User: The target is bacterial small ribosomal subunit protein uS17: MAMGIVTSDRMQKTIAVRVERRLRHPRFGKIIRRASILLAHDEEEKAHIGDEVEIVESRPLSKRKSWRLLRIVKSAALPEEEAGIPSASGTESPVEKEKT

The starting design is an antibody Fv: VH: DVQLQESGPSLVKPSQTLSLTCSVTGDSVKKNGWSWIRKFPGNRLEYMGFVSSNGRTNYNPSLKSRISITRDTSKNQYYLDLNSVTTEDTATYYCANKDLDYWGQGTLVTVSA VL: DIVLTQSPATLSVTPGNSVSLSCRASQSVDQLLHWYQQKSHESPRLLIKYADELESGIPSRFSGSGSGTDFTLSINSVETEDFGMYFCQQLLDHMGTFGGGTKLEIK

Structure prediction before any mutation:
Amino acid sequence: MAMGIVTSDRMQKTIAVRVERRLRHPRFGKIIRRASILLAHDEEEKAHIGDEVEIVESRPLSKRKSWRLLRIVKSAALPEEEAGIPSASGTESPVEKEKT
Amino acid sequence: DVQLQESGPSLVKPSQTLSLTCSVTGDSVKKNGWSWIRKFPGNRLEYMGFVSSNGRTNYNPSLKSRISITRDTSKNQYYLDLNSVTTEDTATYYCANKDLDYWGQGTLVTVSA
Amino acid sequence: DIVLTQSPATLSVTPGNSVSLSCRASQSVDQLLHWYQQKSHESPRLLIKYADELESGIPSRFSGSGSGTDFTLSINSVETEDFGMYFCQQLLDHMGTFGGGTKLEIK
Repeated sequence: MAMGIVTSDRMQKTIAVRVERRLRHPRFGKIIRRASILLAHDEEEKAHIGDEVEIVESRPLSKRKSWRLLRIVKSAALPEEEAGIPSASGTESPVEKEKT
Repeated sequence: DVQLQESGPSLVKPSQTLSLTCSVTGDSVKKNGWSWIRKFPGNRLEYMGFVSSNGRTNYNPSLKSRISITRDTSKNQYYLDLNSVTTEDTATYYCANKDLDYWGQGTLVTVSA
Repeated sequence: DIVLTQSPATLSVTPGNSVSLSCRASQSVDQLLHWYQQKSHESPRLLIKYADELESGIPSRFSGSGSGTDFTLSINSVETEDFGMYFCQQLLDHMGTFGGGTKLEIK
């Protein structure tokens, strides 16, 4: 299991998650920090860039994807479309076309 | 065999909204994610944004709040609206799937008075 | 912002020779880098995913390598059909930045 911040959500059903781990240096015992980018499967495309997520290991889904999204721990600032934040799209509603 | 086709005006005046349609065949607009990309004169590519299978969008911050990507799953189409265009928005516009392994042929849009 | 610098801007090669194209990122993008080919009057075509994964249907003479900031696209024994533009793209952030491209042309 791992926890981290989503750094990319622009791939089909795949998120990139930056996971920071604290490791004890094997020779000196000092705590060191390492960061890795892990690819995780997000079937429902629920996670966004900036979200804090928990991921779990799974059978490899591709050559580089062996994780899957377990849950979103903390959402980043909402995309303007869902939060009702004033924007250019707030003065008119092109998203209403998707309802049909 | 996924195919994408852009359609829309080739000429738009400054300050207007550029509106393009991408018609998709061989795949479901509802079940996948879809992107818009543009190529400026001088061969510079810019990723504009995407709409995910659940309807959520993600936009390049350089386009701020000018961009909107929407879809009509009953027509199997998705759309680009780019507000308040200037001559700097003159480019060839491509639709593509989210993974960018399927692209439309591109449509040149010129922004000119 | 992440800047991708592709070099050289133009590379002239005789068919049959091998070449390498460079893409350098201003900060680490780990393995989140794709390569595309665009021939004249065509749309871009995905060649390499995640720095080194060859896309289905792409000839095995194409390969990619690198991680972090320095990436290379290699073409072993260039064929006449390979001439055109090559772009790298980083996928780490909201920008989805493309490099400025390398033109591969016949010598």

How does it sit?

Model: All structures and outcomes here are computed predictions, untested by experiment. Numbering is sequential along each chain; binder residues carry VH or VL, and the rest are the target's.

The Fv surrounds the target's D9–Q12 loop. VH K98 hydrogen-bonds to its backbone and forms a salt bridge with target E45, while VH F50 lies against target D9 and R10. VL Y50 covers target M11 and L39, and VL D52 and VL E53 pair with target R64.

User: What does VH S52N with VL G96N do?

Model: It is predicted to boost binding and becomes the template. VH N52 rests against target E45 as serine did, and VL N96 makes no lasting contact. The pose shifts, and target R10 gains hydrogen bonds from VL T97 and the VL H94 side chain, which may explain the benefit.

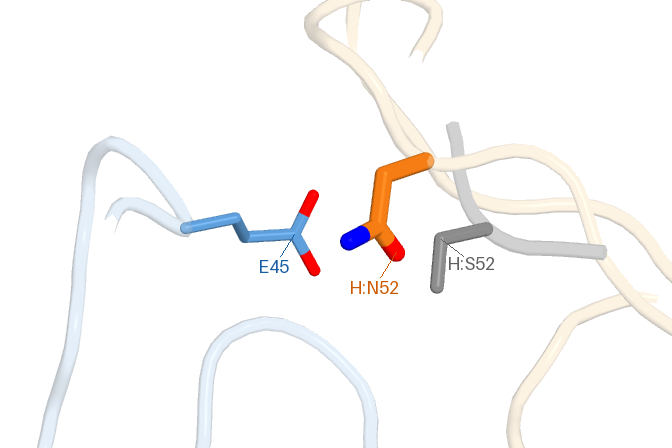
VH S52N beside target E45, with the old side chain gray, the new orange and the target blue. Only one of the repeated predictions is pictured each time, with dashes for its possible hydrogen bonds; the text counts only contacts that most of the models share.

User: And VH G33S/T57V/N58H?

Model: This variant is inferior by the score. VH S33 trades a backbone hydrogen bond with target Q12 for a bond to E45, while VH V57 and VH H58 only graze target E82. Lost contacts with target R10 may contribute.

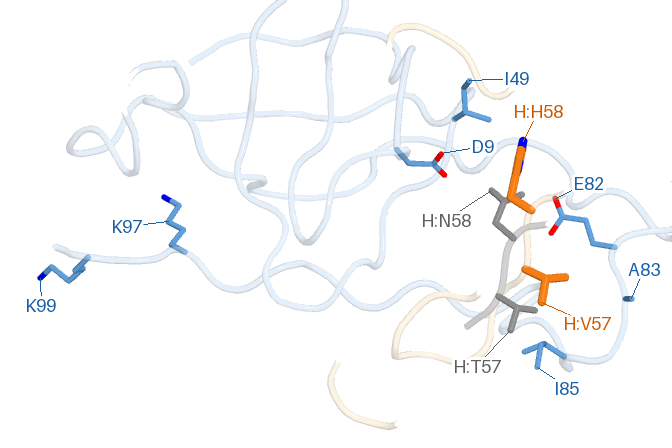
VH T57V/N58H with target D9, E82 and A83.

User: What about VH F50R with VL L92V/T97R?

Model: Expect a weaker binder. VH R50 replaces aromatic packing with a positive charge near target R10, probably repelling it. VL R97 loses the hydrogen bond to that arginine, and VL V92 loosens contact with target T7.

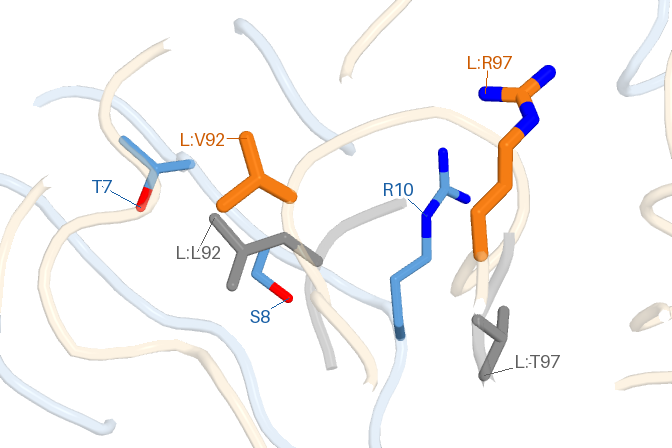
VL L92V/T97R with target T7, S8 and R10.

User: VH N58S with VL Y50T?

Model: The pair is predicted to be neutral, so the template stays. VL T50 gives up tyrosine's packing against target M11, L39 and R64 but adds a hydrogen bond to R64, and VH S58 bonds to target R10. Gains and losses may cancel.

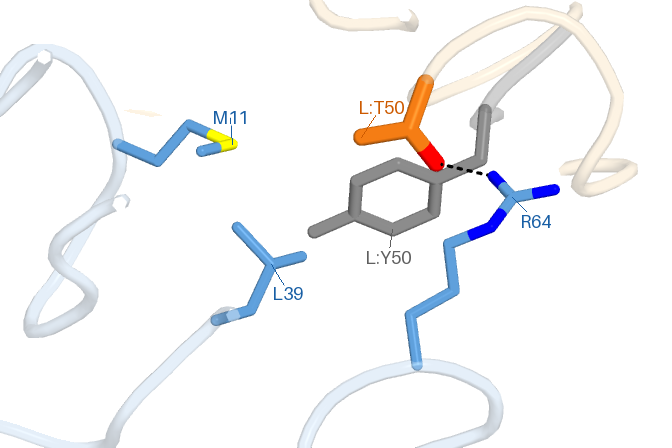
VL Y50T with target M11, L39 and R64.

User: How does VH K98R with VL D30H fare?

Model: It is predicted to be strongly deleterious. VH R98 keeps the salt bridge to target E45 but packs against Q12 instead of R10 and M11, suggesting that the broader guanidinium fits this loop less well. VL H30 retains contact with target I37.

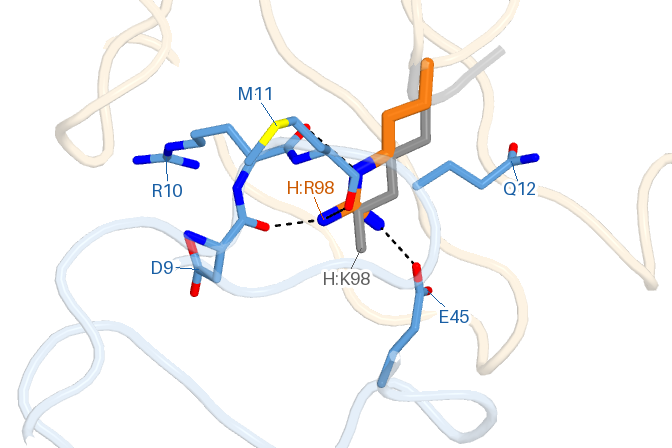
VH K98R with target D9–Q12 and E45.

User: VH F50I with VL D93E?

Model: This is far inferior by the score, with no reliable pose. In the template, the VH F50 ring and VL D93 backbone both hold target R10, so that grip may be disturbed.

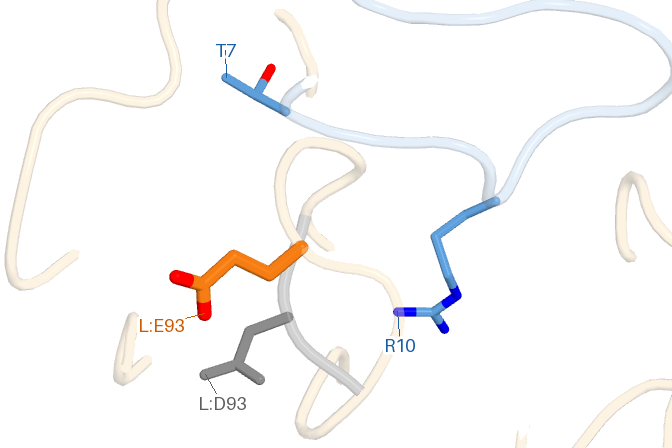
VL D93E overlaid on the template's pose, with target T7 and R10.

User: What of VH K98A with VL L32A/E53D?

Model: Predicted binding diminishes sharply, and the Fv cannot be placed confidently. Alanine cannot supply the side-chain hydrogen bonds or salt bridge of VH K98, and the shorter VL D53 may struggle to reach target R64. VL L32 has only marginal contacts to lose.

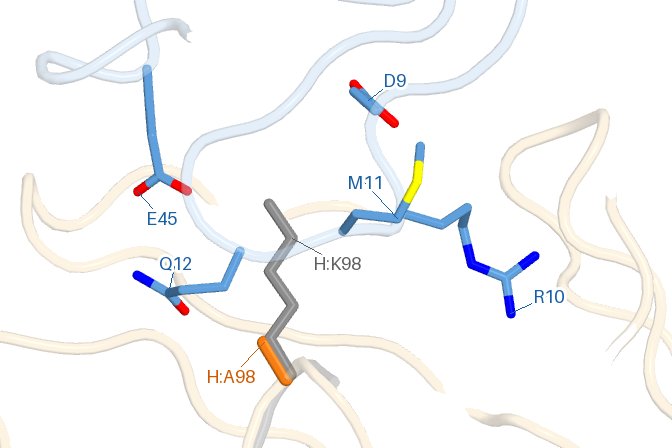
VH K98A overlaid on the template's pose, with target D9–Q12 and E45.

User: VH F50Q with VL H94E?

Model: These mutations are predicted to be deleterious. Both remove rings lying against target R10, and their replacements merely brush it. Glutamate's complementary charge apparently cannot make up for the lost packing and hydrogen bond.

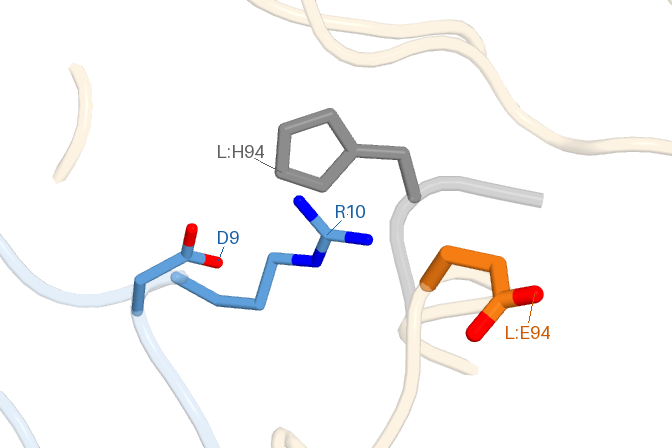
VL H94E with target D9 and R10.

User: And VH R56K with VL Q31F/L92Q?

Model: This variant is expected to be a stronger binder and becomes the template. VL F31 exchanges a hydrogen bond to target R64 for packing across I37, L39 and R64. Covering that largely hydrophobic patch plausibly outweighs VH K56 losing bonds to the target's E45 and K46 backbone, and VL Q92 easing off target T7. No mutation is isolated, though.

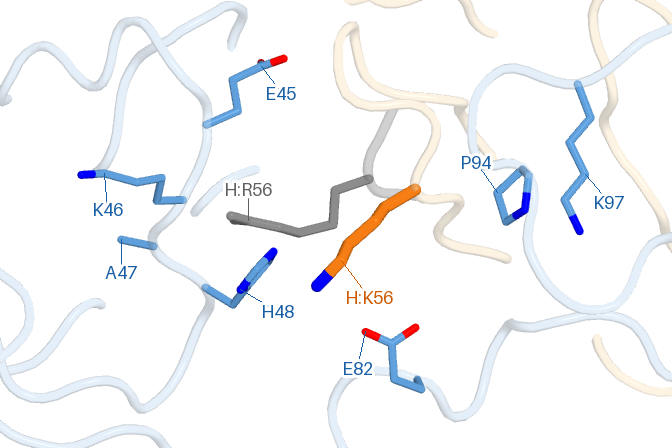
VH R56K with target E45, K46, H48, E82 and P94.

User: VH G33S with VL F31E?

Model: The combination is predicted to diminish binding. VH S33 keeps its backbone bond to target Q12 and adds a bond to E45, but VL E31 scarcely reaches target I37 and R64. Lost aromatic packing is a likely cause, although serine may share the blame.

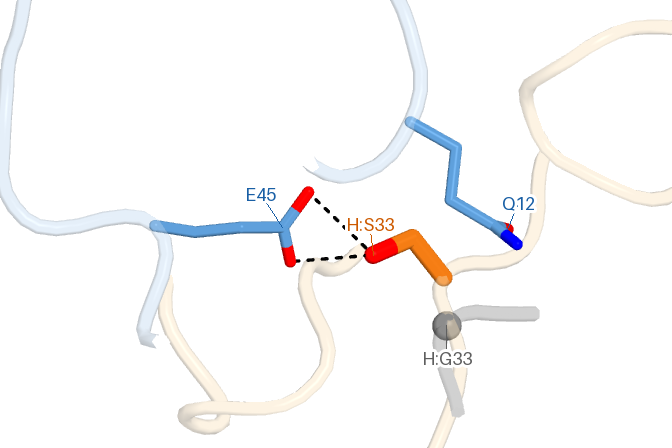
VH G33S with target Q12 and E45.

User: What about VH Y59F with VL E53Y?

Model: A much weaker binder is expected, and its pose is uncertain. VH Y59 has no stable target contact, so suspicion falls on removing the VL E53 charge that pairs with target R64.

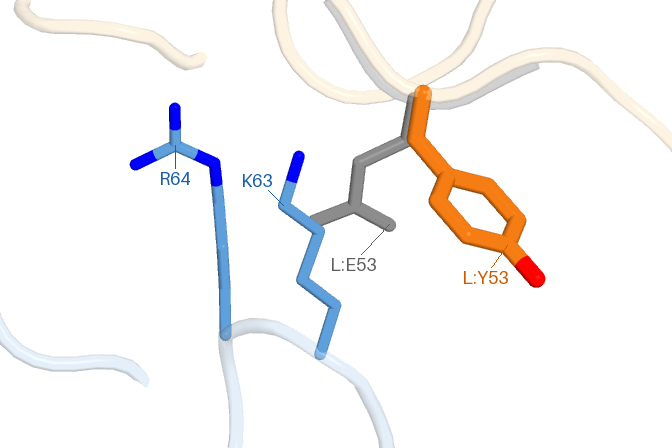
VL E53Y overlaid on the template's pose, with target K63 and R64.

User: VH K31N/G55P?

Model: It is about level by the score and is not carried forward. VH N31 preserves the bond to target K13, which uses the binder's backbone. VH P55 meets target V95, while VH N54 loses its bond to target E45.

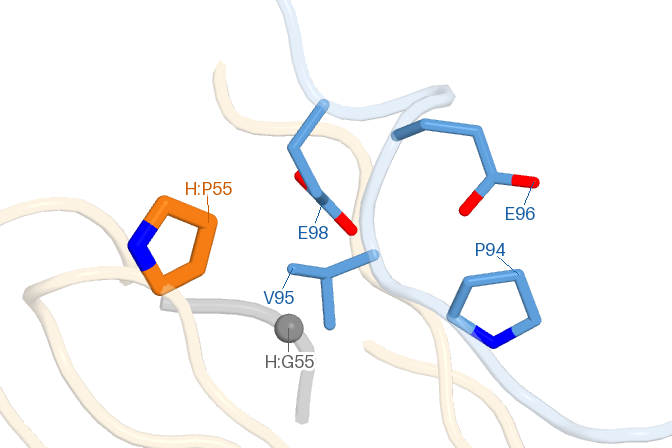
VH G55P with target P94, V95 and E96.

User: How about VH N58K/K98R?

Model: It is predicted to be deleterious. VH K58 replaces a hydrogen bond to target R10 with a nearby like charge, and VH R98 again moves its packing from target R10 and M11 to Q12. Either could hurt.

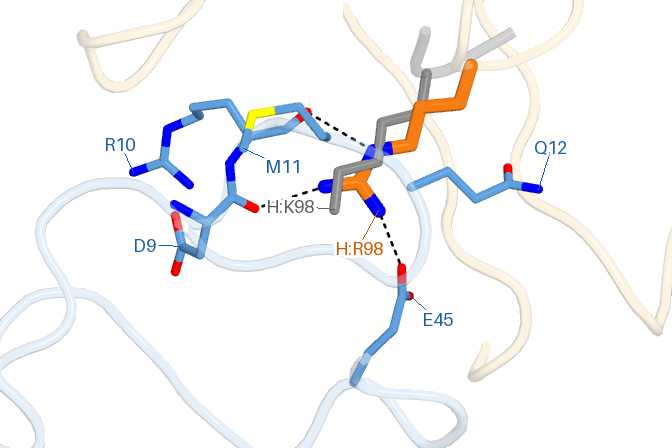
VH K98R beside target R10, M11, Q12 and E45.

User: VH N58T/K98R with VL H94Y?

Model: The score rates this inferior. VH T58 loses the bond to target R10, and VH R98 stops packing against it. VL Y94 lies against target R10 and bonds to D9, apparently without compensating.

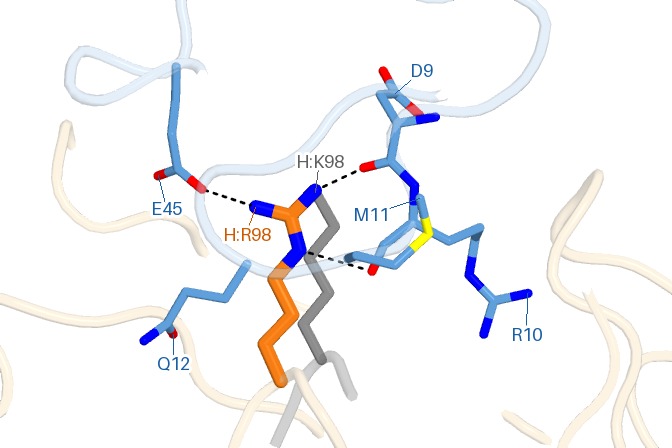
VH K98R near the target's D9–Q12 loop and E45.

User: VL D30K/D93E?

Model: Binding is predicted to diminish greatly, with no dependable pose. In the template, VL D30 rests on target I37 and VL D93 only skims target R10 and I49. These contacts don't explain so large a drop.

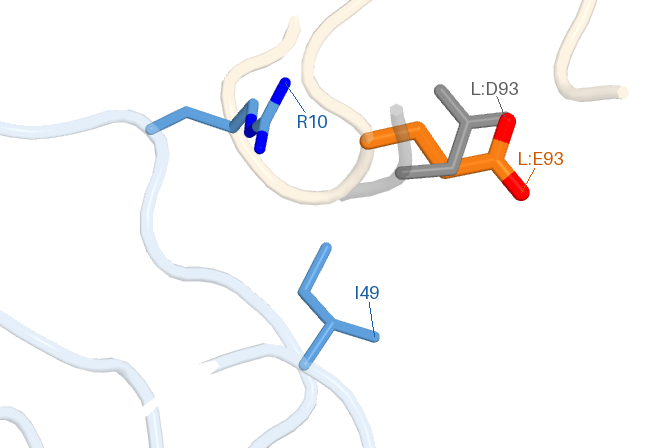
VL D93E overlaid on the template's pose, with target R10 and I49.

User: And VH S53G/Y59L/D99F?

Model: This variant is far inferior by the score, and its placement is unresolved. Glycine removes the VH S53 hydroxyl that bonds to target E45, and phenylalanine cannot reproduce the VH D99 bond to the target's Q12 backbone. Both losses may matter; VH Y59 has no steady contact to lose.

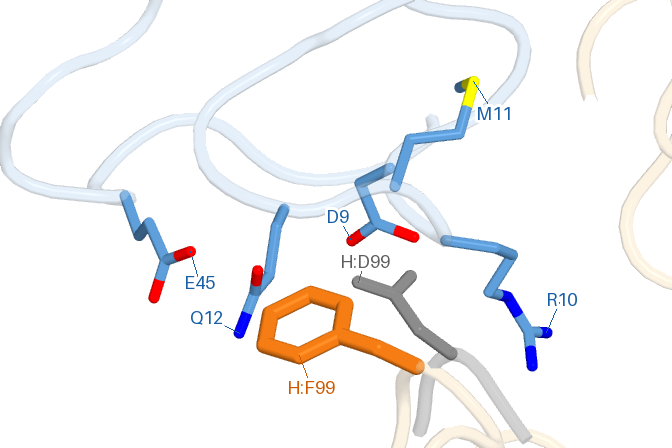
VH D99F with target D9–Q12 and E45.

User: VH G55F with VL D52E/E53S?

Model: These are predicted to be strongly deleterious, leaving no trustworthy pose. The VL mutations lengthen one acid and remove the other, probably disrupting salt bridges to target K63 and R64. VH F55 also adds bulk near target P94.

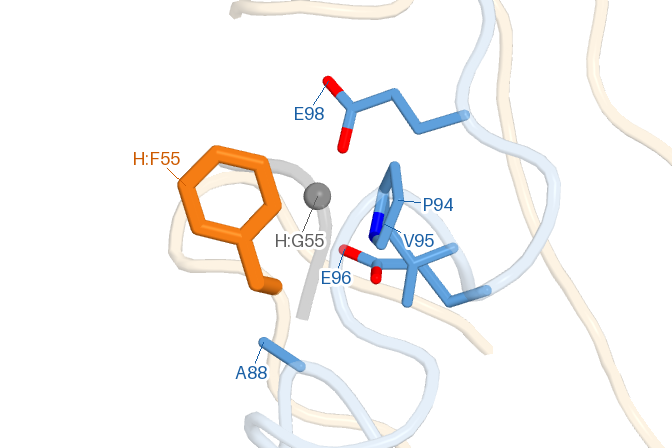
VH G55F with target P94, V95 and E96.

User: Which design is best overall, and what does this target want?

Model: The best carries VH S52N/R56K and VL Q31F/L92Q/G96N: VH: DVQLQESGPSLVKPSQTLSLTCSVTGDSVKKNGWSWIRKFPGNRLEYMGFVNSNGKTNYNPSLKSRISITRDTSKNQYYLDLNSVTTEDTATYYCANKDLDYWGQGTLVTVSA VL: DIVLTQSPATLSVTPGNSVSLSCRASQSVDFLLHWYQQKSHESPRLLIKYADELESGIPSRFSGSGSGTDFTLSINSVETEDFGMYFCQQLQDHMNTFGGGTKLEIK

It is far superior to the start by the score, with a moderately confident predicted interface.

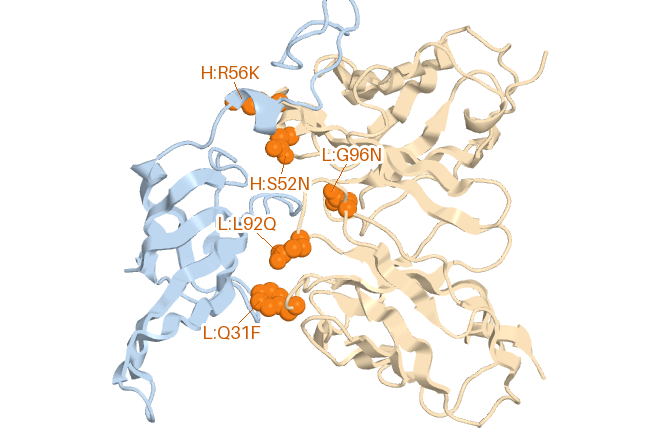
The final complex, with the target pale blue, the binder pale orange and side chains differing from the start as orange spheres.

Because mutations come in groups, individual preferences are inferences. The predictions favor enclosing target R10 with an aromatic ring at VH F50 and hydrogen-bonding partners at VH N58, VL H94 and VL N96. They favor lysine at VH K98 to link that loop with target E45, and polar side chains at VH S53 and VH D99 for target E45 and Q12. Alongside, they favor an aromatic VL F31 over target I37 and L39, and acids at VL D52 and VL E53 facing target K63 and R64.

They disfavor positive charges at VH 50 or VH 58, losing the VH F50 ring, and disturbing the acidic pair. Even the conservative VH K98R and VL D93E appear only in variants predicted to bind more weakly.